# Designing an antibody against a Roseofilum transposase

The binder, an antibody Fv, covers two helices and a neighbouring loop of a transposase from Roseofilum. On this surface, a small group of hydrophobic side chains lies among charged lysines, arginines and glutamates.

Target sequence: MNQKSYRRGRHSVTLLHVYLVFVVKYRRKVLATQIRLRITEILKELGKKMDFAVLEIDGEEDHIHLLIEYPPTYSISKLVNHLKGVSSRLLRKEFNLVPHSDHLWSPSYFAISCGGAPIEKIKQYIQQQGEKPPTAKLKGGA

Starting binder: VH: QVQLQQWGAGLLKPSETLSLTCGVYGESVSNYYWSWVRQPPGKRLEWIGEIDGSGSPNYHPSLKSRVTISLDMSKNQFSLNLTSVTAADTAVYFCARVVFSKKQPDSPWGQGTLVTVSS VL: DIQMTQSPSFVSASVGDRVTITCRASQGVLRFLAWYQQKPGKAPKLVIYAASRLASGVPSRFSGSGSGTEFTLTISSLQPEDFATYYCQHLFEDSSFGQGTKLEIK

Structure prediction before any mutation:
């Protein structure tokens, strides 16, 4: 198991990950292999500009999956807006994938936050405090 | 062959709103990206922003709070509004088609409009 | 903001000379870079797009190269109509122009 370096800010130590899925609008099958490679280049360059890291990227003709490590100063919605907006604008300028009067991506997205620290370390920290954290259960409709 | 013609008032007082319109001829404004660029006298070109065929704009961060770029599909035009002008907004303003594709390897520009903000 | 810095600010050259103008981006822009020619009182004209591709109607004596942060525009044999100011522009996310390079007759 590899331990990754934590992101260090002036007043913070973080390791924040989010798993994202973007689906092409109308499920158009326009993401050929060359297009997905170009998306990878664009998003990694955007990450250098915005100080986030694209750790994994994969996809098919109608969607992509992203694993992003990001600073605590970003909301998920801000991150998603930049990822979708920049990739859509640049790809539509370069490749004519969809009409310019339309958007590349569906407006929805899937996001799951991922833990940076192993669950065992969190349990050890809690046990050392002598108190279990409150267990909050949301009773949702199903 | 795409041609752009622009119009609007060229003399403003401080605090007024700059309003310019660009007419697009030979192509639908719903295609491509359309931009506004300005040039203060003797200075570099400054990108103001762009708008796509869906009406979704993208603005320079330093102007975002004062600028609106709009699309009028029925007249095949796009426009620039810049609020609360000062002498620093004095420039020649240009509209242009943004291009970055080998299918359309040109970038037609409007003729330019000198906008002077008196002080 | 990605800042674009051109070098040199001025070039004094003769017809037939080879001229090279450079443009440096403060952050990477891949190949989303264009070069424009502007004559006094006129709108800019596109010369190079996508860092290295000639715009429509531009003579082959113009060439562009580079990617990422460093770009060049080269005129291989200067003609009288090439005396103008040249600007680079990045188009990565937002956009900005370099400060310009004025090319003058010697």
């Amino acid at each position: 198991m590899n331990q990754k370096s934590y992101r260090r800010g002036r007043h913070s130590v973080t390791l924040l990950h989010v798993y994202l899925v973007f689906v092409v609008k109308y499920r158009r099958k326009v993401l050929a292999t060359q297009i997905r490679l170009r998306i990878t280049e664009i998003l990694k360059e955007l990450g250098k500009k915005m100080d986030f890291a694209v750790l994994e990227i994969d996809g098919e003709e109608d969607h992509i999956h992203l694993l992003i490590e990001y600073p605590p100063t970003y909301s998920i919605s801000k991150l998603v807006n930049h990822l979708k907006g920049v990739s859509s604008r640049l790809l539509r300028k370069e490749f004519n994938l969809v009409p310019h009067s339309d958007h590349l991506w569906s407006p929805s997205y899937f996001a799951i936050s991922c833990g940076g620290a192993p669950i065992e370390k969190i349990k050890q920290y809690i046990q050392q405090q002598g108190e279990k954290p409150p267990t909050a259960k949301l009773k949702g409709g199903a | 062959q795409v041609q752009l013609q622009q119009w609007g008032a060229g003399l403003l007082k401080p605090s007024e709103t700059l309003s310019l319109t660009c007419g697009v001829y030979g192509e639908s404004v719903s295609n491509y990206y359309w931009s506004w660029v300005r040039q203060p006298p003797g200075k570099r070109l400054e990108w103001i922003g762009e708008i796509d065929g869906s009406g979704s704009p993208n603005y320079h961060p330093s102007l975002k709070s004062r600028v609106t770029i709009s699309l009028d599909m029925s007249k095949n035009q796009f426009s620039l509004n810049l609020t609360s002008v000062t002498a620093a907004d004095t420039a020649v303003y240009f509209c242009a088609r943004v291009v970055f594709s080998k299918k359309q390897p040109d970038s037609p520009w409007g003729q330019g409009t000198l906008v002077t903000v008196s002080s | 903001d990605i800042q674009m810095t051109q070098s040199p600010s001025f070039v004094s050259a003769s017809v037939g000379d080879r001229v090279t103008i450079t443009c440096r981006a403060s952050q990477g822009v891949l190949r989303f870079l264009a070069w424009y020619q502007q004559k006094p009182g006129k709108a800019p004209k596109l010369v190079i797009y996508a860092a290295s591709r000639l715009a429509s109607g531009v003579p082959s004596r113009f060439s562009g190269s580079g990617s990422g942060t460093e770009f060049t525009l080269t005129i291989s044999s200067l003609q009288p109509e090439d005396f103008a100011t040249y600007y680079c522009q990045h188009l990565f996310e937002d956009s900005s122009f370099g400060q310009g390079t004025k090319l003058e007759i010697k």

Residues are numbered sequentially along each chain, not by an antibody numbering scheme. All structures and binding effects here are computed, and only experiments could confirm them.

## Trial 1: light-chain L30Q

Q: Light-chain L30, in CDR-L1, packs against target E41, I42 and E45. Is predicted binding lower or higher after L30Q?

A: Much lower, and the variant has no dependable pose. A polar amide probably makes a poor cover for I42 and the hydrocarbon stems of the glutamates.

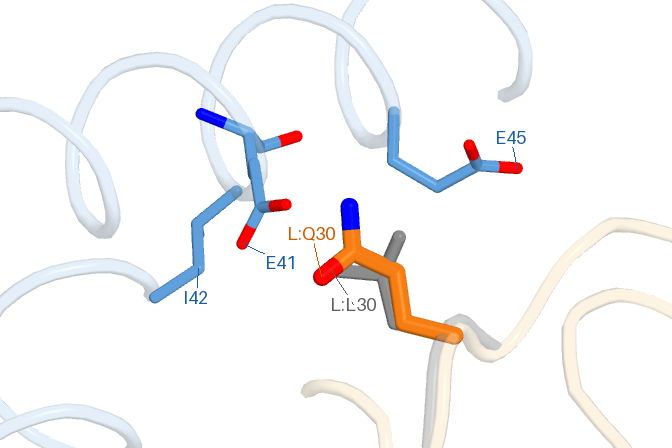
Light-chain L30Q overlaid on the earlier pose by target E41, I42 and E45, with the old side chain gray, the new orange and target residues blue. Only one of the repeated predictions is pictured each time, with dashes for its possible hydrogen bonds; the discussion ignores those that don't recur across predictions.

## Trial 2: heavy-chain N58G

Q: Heavy-chain N58, in CDR-H2, rests against target R89. What impact does N58G have on binding strength?

A: Predicted strength falls sharply, and the binder's placement becomes uncertain. Glycine removes the side chain that meets R89 and may loosen the backbone.

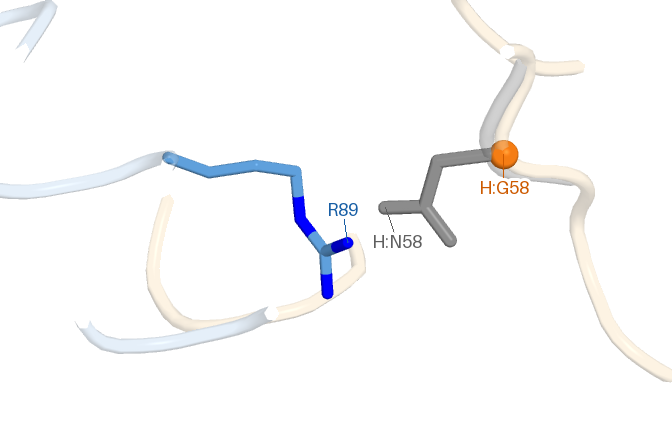
Heavy-chain N58G overlaid on the earlier pose, with target R89.

## Trial 3: heavy-chain F100D and light-chain G28Y

Q: Heavy-chain F100, in CDR-H3, packs against target K93, while light-chain G28, in CDR-L1, hydrogen-bonds through its backbone to target E45. What do F100D and G28Y together mean for target engagement?

A: Probably far weaker engagement, with no convincing modelled complex. Losing the ring, crowding the glycine site, or both could be responsible.

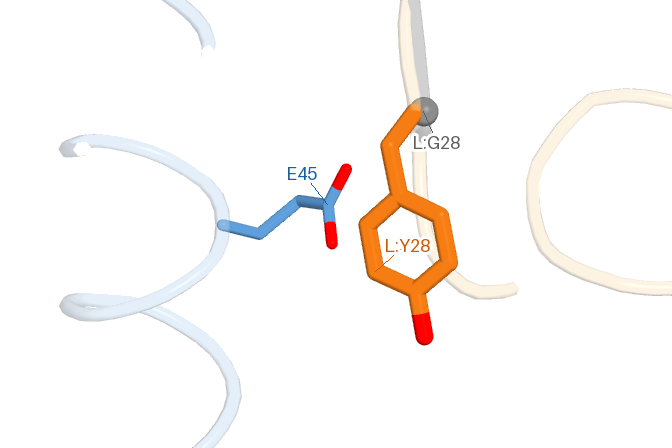
Light-chain G28Y overlaid on the earlier pose, with target E45.

## Trial 4: heavy-chain G53L

Q: Heavy-chain G53, in CDR-H2, shares a backbone hydrogen bond with target H100. Would G53L bind better or worse than the running best?

A: Far worse, by prediction, and no clear pose emerges. Such a close backbone approach likely leaves little room for leucine.

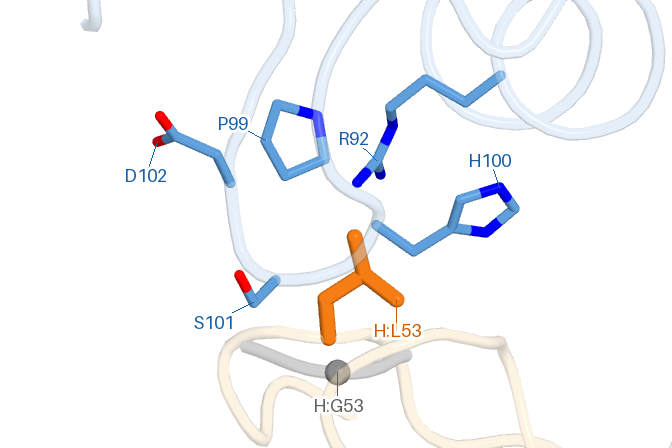
Heavy-chain G53L overlaid on the earlier pose, with target R92, P99, H100, S101 and D102.

## Trial 5: heavy-chain S101T

Q: Heavy-chain S101, in CDR-H3, only grazes target K93, E94 and N96. Is predicted binding lower or higher after S101T?

A: Much lower, with the docking unresolved. Such faint contacts do not explain the loss, though threonine's branch might disturb the loop.

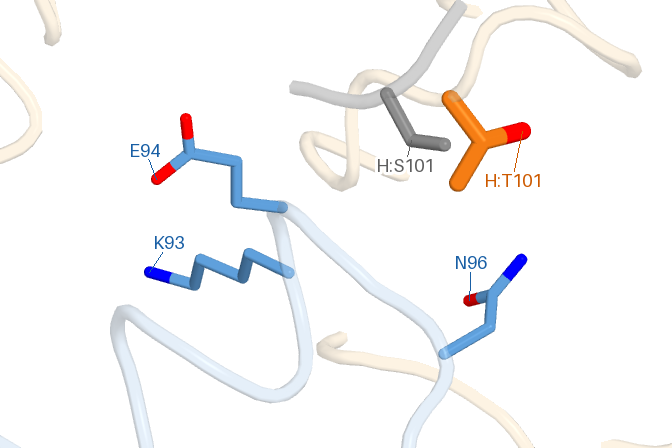
Heavy-chain S101T overlaid on the earlier pose, with target K93, E94 and N96.

## Trial 6: light-chain G28D

Q: Light-chain G28 offers its backbone to target E45. How does G28D affect binding strength?

A: Predicted strength drops steeply, leaving no trustworthy pose. Aspartate may repel E45, or this turn may need glycine's flexibility, which would also fit the trial containing G28Y.

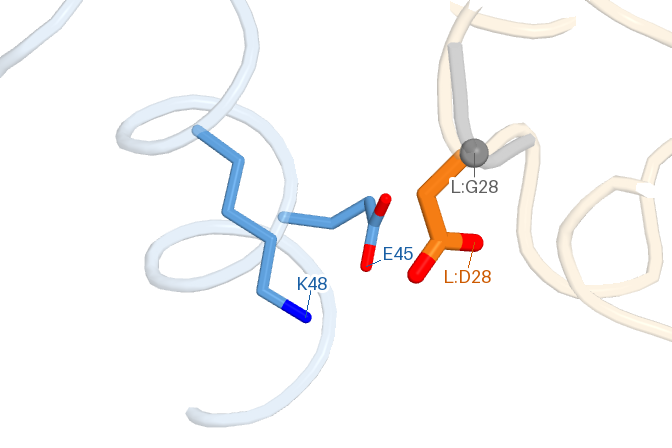
Light-chain G28D overlaid on the earlier pose, with target E45 and K48.

## Trial 7: heavy-chain D52E and light-chain G28D

Q: Heavy-chain D52, in CDR-H2, forms a salt bridge with target R92, and light-chain G28 bonds to target E45. What follows for engagement from D52E with G28D?

A: Probably much weaker engagement, without a settled pose. G28D alone already causes a large predicted loss, so the effect of the longer acid at position 52 remains unknown.

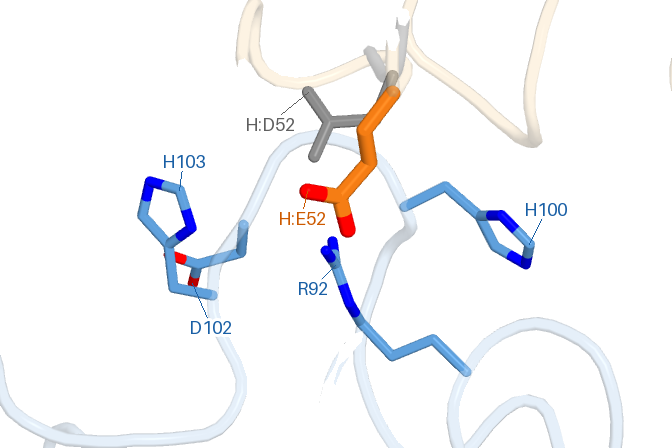
Heavy-chain D52E overlaid on the earlier pose, with target R92, H100, D102 and H103.

## Trial 8: light-chain F32P

Q: Light-chain F32, in CDR-L1, lies against target I42 and L90. Would F32P bind better or worse than the running best?

A: It is predicted to bind far worse and cannot be placed reliably. Proline likely leaves these hydrophobic residues uncovered, and it may bend the loop.

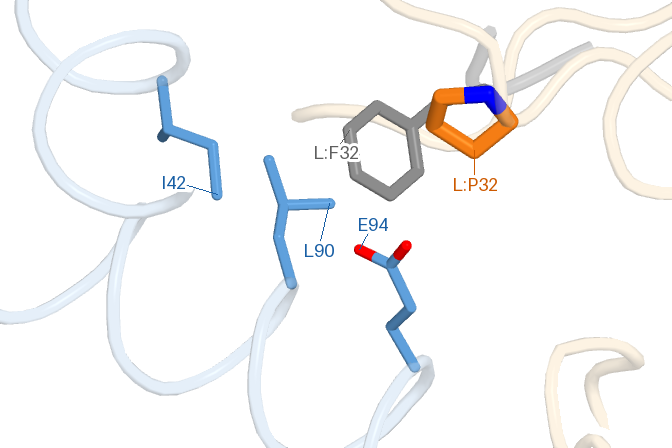
Light-chain F32P overlaid on the earlier pose, with target I42, L90 and E94.

## Trial 9: heavy-chain S30D and light-chain E93P

Q: Heavy-chain S30, in CDR-H1, makes a backbone hydrogen bond with target S101. Light-chain E93, in CDR-L3, pairs with target K49 and touches V86. Is predicted binding lower or higher after S30D and E93P?

A: Much lower, and the pose is in doubt. Losing the salt bridge is a plausible cause, but neither change is tested alone.

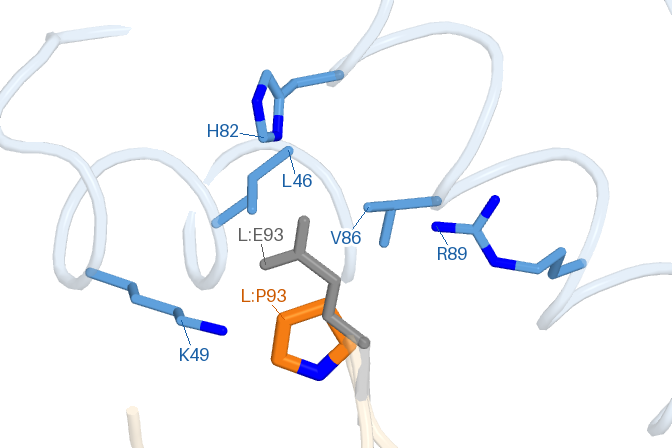
Light-chain E93P overlaid on the earlier pose, with target L46, K49, H82, V86 and R89.

## Trial 10: heavy-chain Y32E

Q: Heavy-chain Y32, in CDR-H1, just brushes target H100. What is the impact of Y32E on binding strength?

A: Predicted strength decreases greatly, with no firm placement. That light contact hardly accounts for it, so the ring may instead support the binder's own loops.

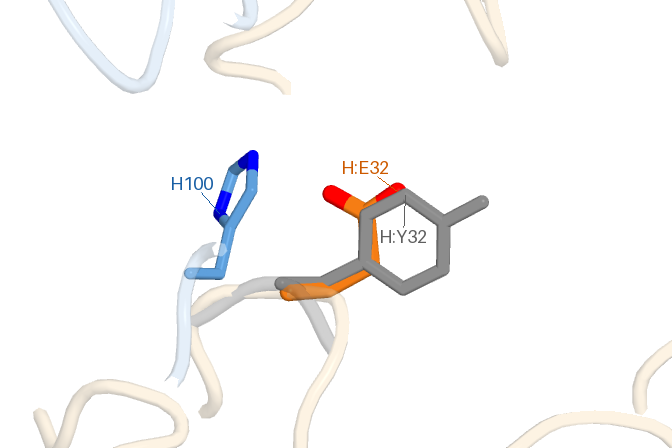
Heavy-chain Y32E overlaid on the earlier pose, with target H100.

## Trial 11: heavy-chain F100Y and K103E

Q: In CDR-H3, heavy-chain F100 packs against target K93, and heavy-chain K103 skims target N96. What do F100Y and K103E together mean for engagement?

A: Probably stronger engagement, and both changes enter the running best. Y100 keeps the packing and adds a hydrogen bond to K93, while E103 makes no lasting target contact. The new bond may help, as may a more negative charge near this basic surface, but the two cannot be separated.

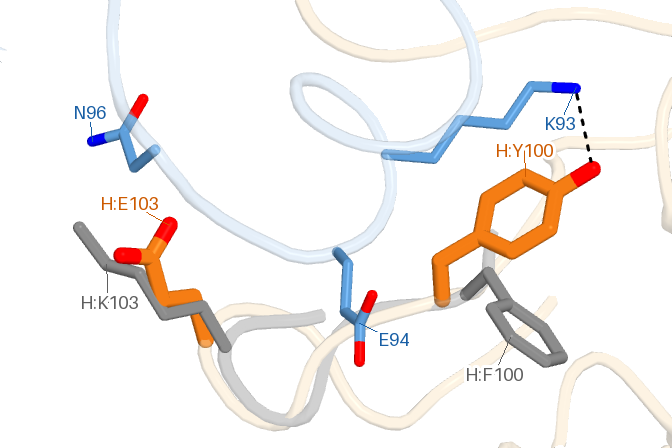
Heavy-chain F100Y and K103E, with target K93, E94 and N96.

## Trial 12: heavy-chain D52Y

Q: Heavy-chain D52 pairs with the charge of target R92. Would D52Y bind better or worse than the running best?

A: Far worse in the prediction, which finds no credible pose. Tyrosine gives up the salt bridge and may crowd the adjacent target loop.

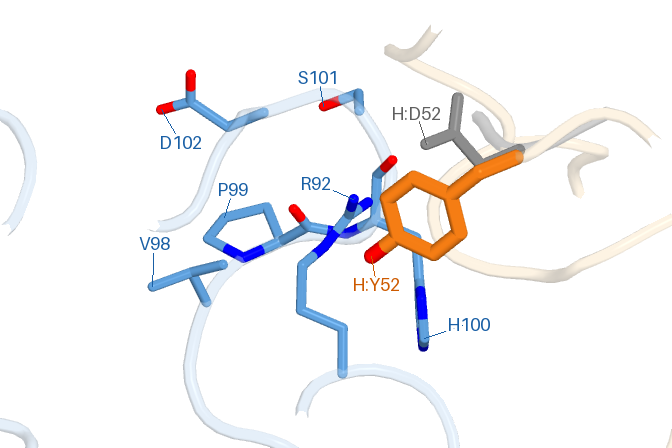
Heavy-chain D52Y overlaid on the earlier pose, with target R92, V98, P99, H100, S101 and D102.

## Trial 13: heavy-chain Y100D

Q: Heavy-chain Y100 lies against target K93 and hydrogen-bonds to it. Is predicted binding lower or higher after Y100D?

A: Much lower, with no well-defined complex. Although aspartate could pair with lysine, this site seems to need a ring along the lysine's hydrocarbon stem, consistent with the earlier trial containing F100D.

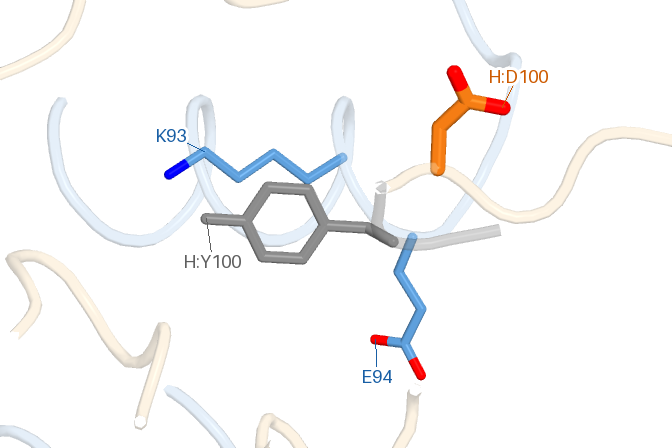
Heavy-chain Y100D overlaid on the earlier pose, with target K93 and E94.

## Trial 14: heavy-chain Y32R and light-chain L91P

Q: Heavy-chain Y32 has only glancing contact with target H100, as does light-chain L91, in CDR-L3, with target L90. How do Y32R and L91P affect binding strength?

A: Predicted strength falls a long way, and the pose is unreliable. Losing the tyrosine ring could matter, as with Y32E, but proline might also distort CDR-L3.

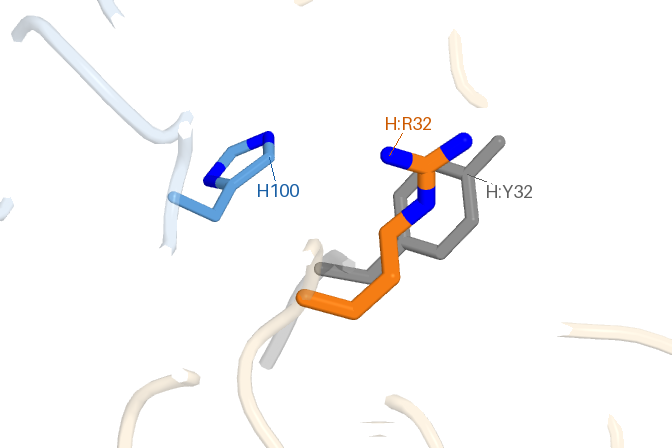
Heavy-chain Y32R overlaid on the earlier pose, with target H100.

## Trial 15: light-chain R31S

Q: Light-chain R31, in CDR-L1, has no persistent target contact. What is the consequence of R31S for engagement?

A: Probably stronger engagement, and S31 joins the running best. It hydrogen-bonds to target R38. Elsewhere, heavy-chain S101 gains a backbone hydrogen bond with target K93, light-chain I2 packs against target K49, and light-chain E93 hydrogen-bonds to target H82. Removing a long, positive side chain near R38 may relieve repulsion and let the binder settle closer.

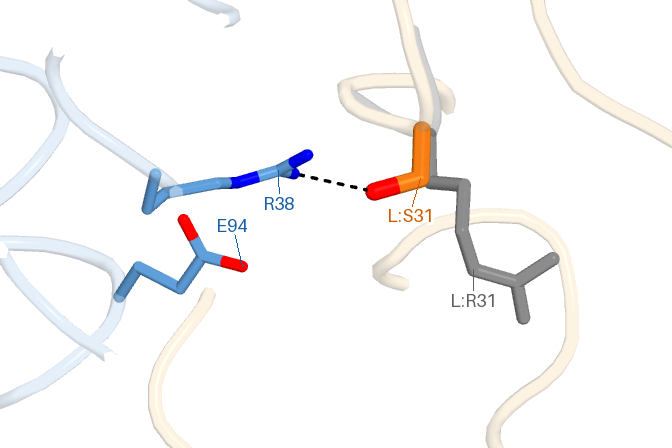
Light-chain R31S, with target R38 and E94.

## Trial 16: heavy-chain Y33F

Q: Heavy-chain Y33, in CDR-H1, packs against target R89, R92, K93 and H100 and hydrogen-bonds to R92. Would Y33F bind better or worse than the running best?

A: Better, by prediction, so F33 is kept. It loses the hydrogen bond but packs against the same residues. The ring seems to be what matters, and the hydroxyl may not have repaid the cost of leaving water.

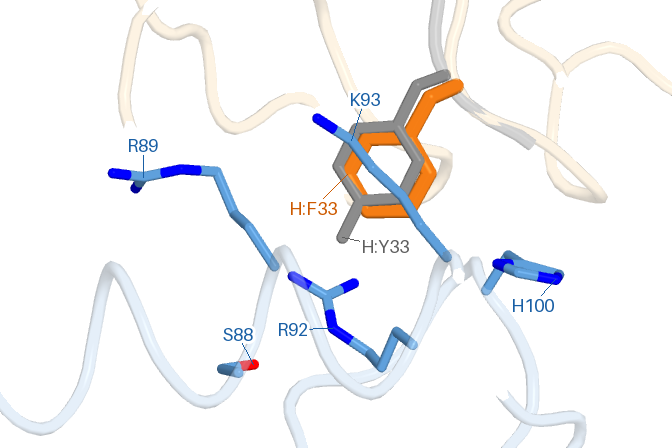
Heavy-chain Y33F, with target S88, R89, R92, K93 and H100.

## The overall best design

The best design carries heavy-chain Y33F, F100Y and K103E and light-chain R31S. It is predicted to bind far better than the start, and its interface is modelled with confidence.

Final binder: VH: QVQLQQWGAGLLKPSETLSLTCGVYGESVSNYFWSWVRQPPGKRLEWIGEIDGSGSPNYHPSLKSRVTISLDMSKNQFSLNLTSVTAADTAVYFCARVVYSKEQPDSPWGQGTLVTVSS VL: DIQMTQSPSFVSASVGDRVTITCRASQGVLSFLAWYQQKPGKAPKLVIYAASRLASGVPSRFSGSGSGTEFTLTISSLQPEDFATYYCQHLFEDSSFGQGTKLEIK

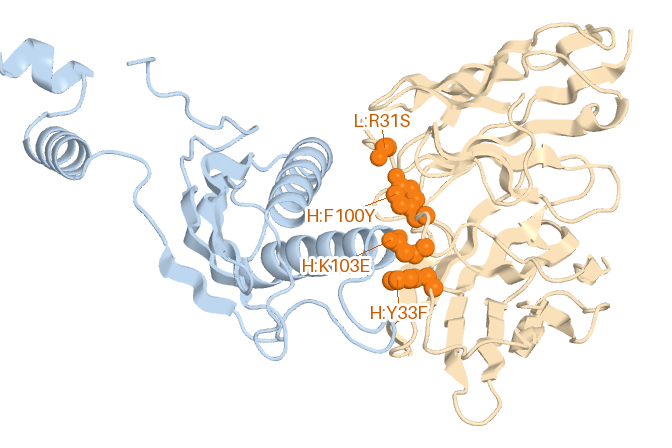
The final complex, with the target pale blue, the binder pale orange and side chains that differ from the start as orange spheres.

## What this target wants from a binder

The predictions favor hydrophobic cover for target I42, L46 and L90, supplied by light-chain L30, F32 and F92. They also favor rings against the long basic side chains: heavy-chain F33 among target R89, R92, K93 and H100, and heavy-chain Y100 along K93. The hydrogen bond from Y100 does not persist in the final model, so its packing looks like the steadier feature.

Acids complete the modelled interface, with heavy-chain E50 and D52 meeting target K93 and R92, and light-chain E93 meeting target K49. Near target R38, small, polar serine is preferred to arginine at light-chain 31. Heavy-chain N58 appears worth keeping against target R89, as do the glycines at heavy-chain 53 and light-chain 28.

The predictions disfavor polar or charged replacements for the leucine and rings tested, bulk at the glycine sites, and proline at light-chain 32. Even positions with little target contact call for care, as heavy-chain Y32 and S101 show.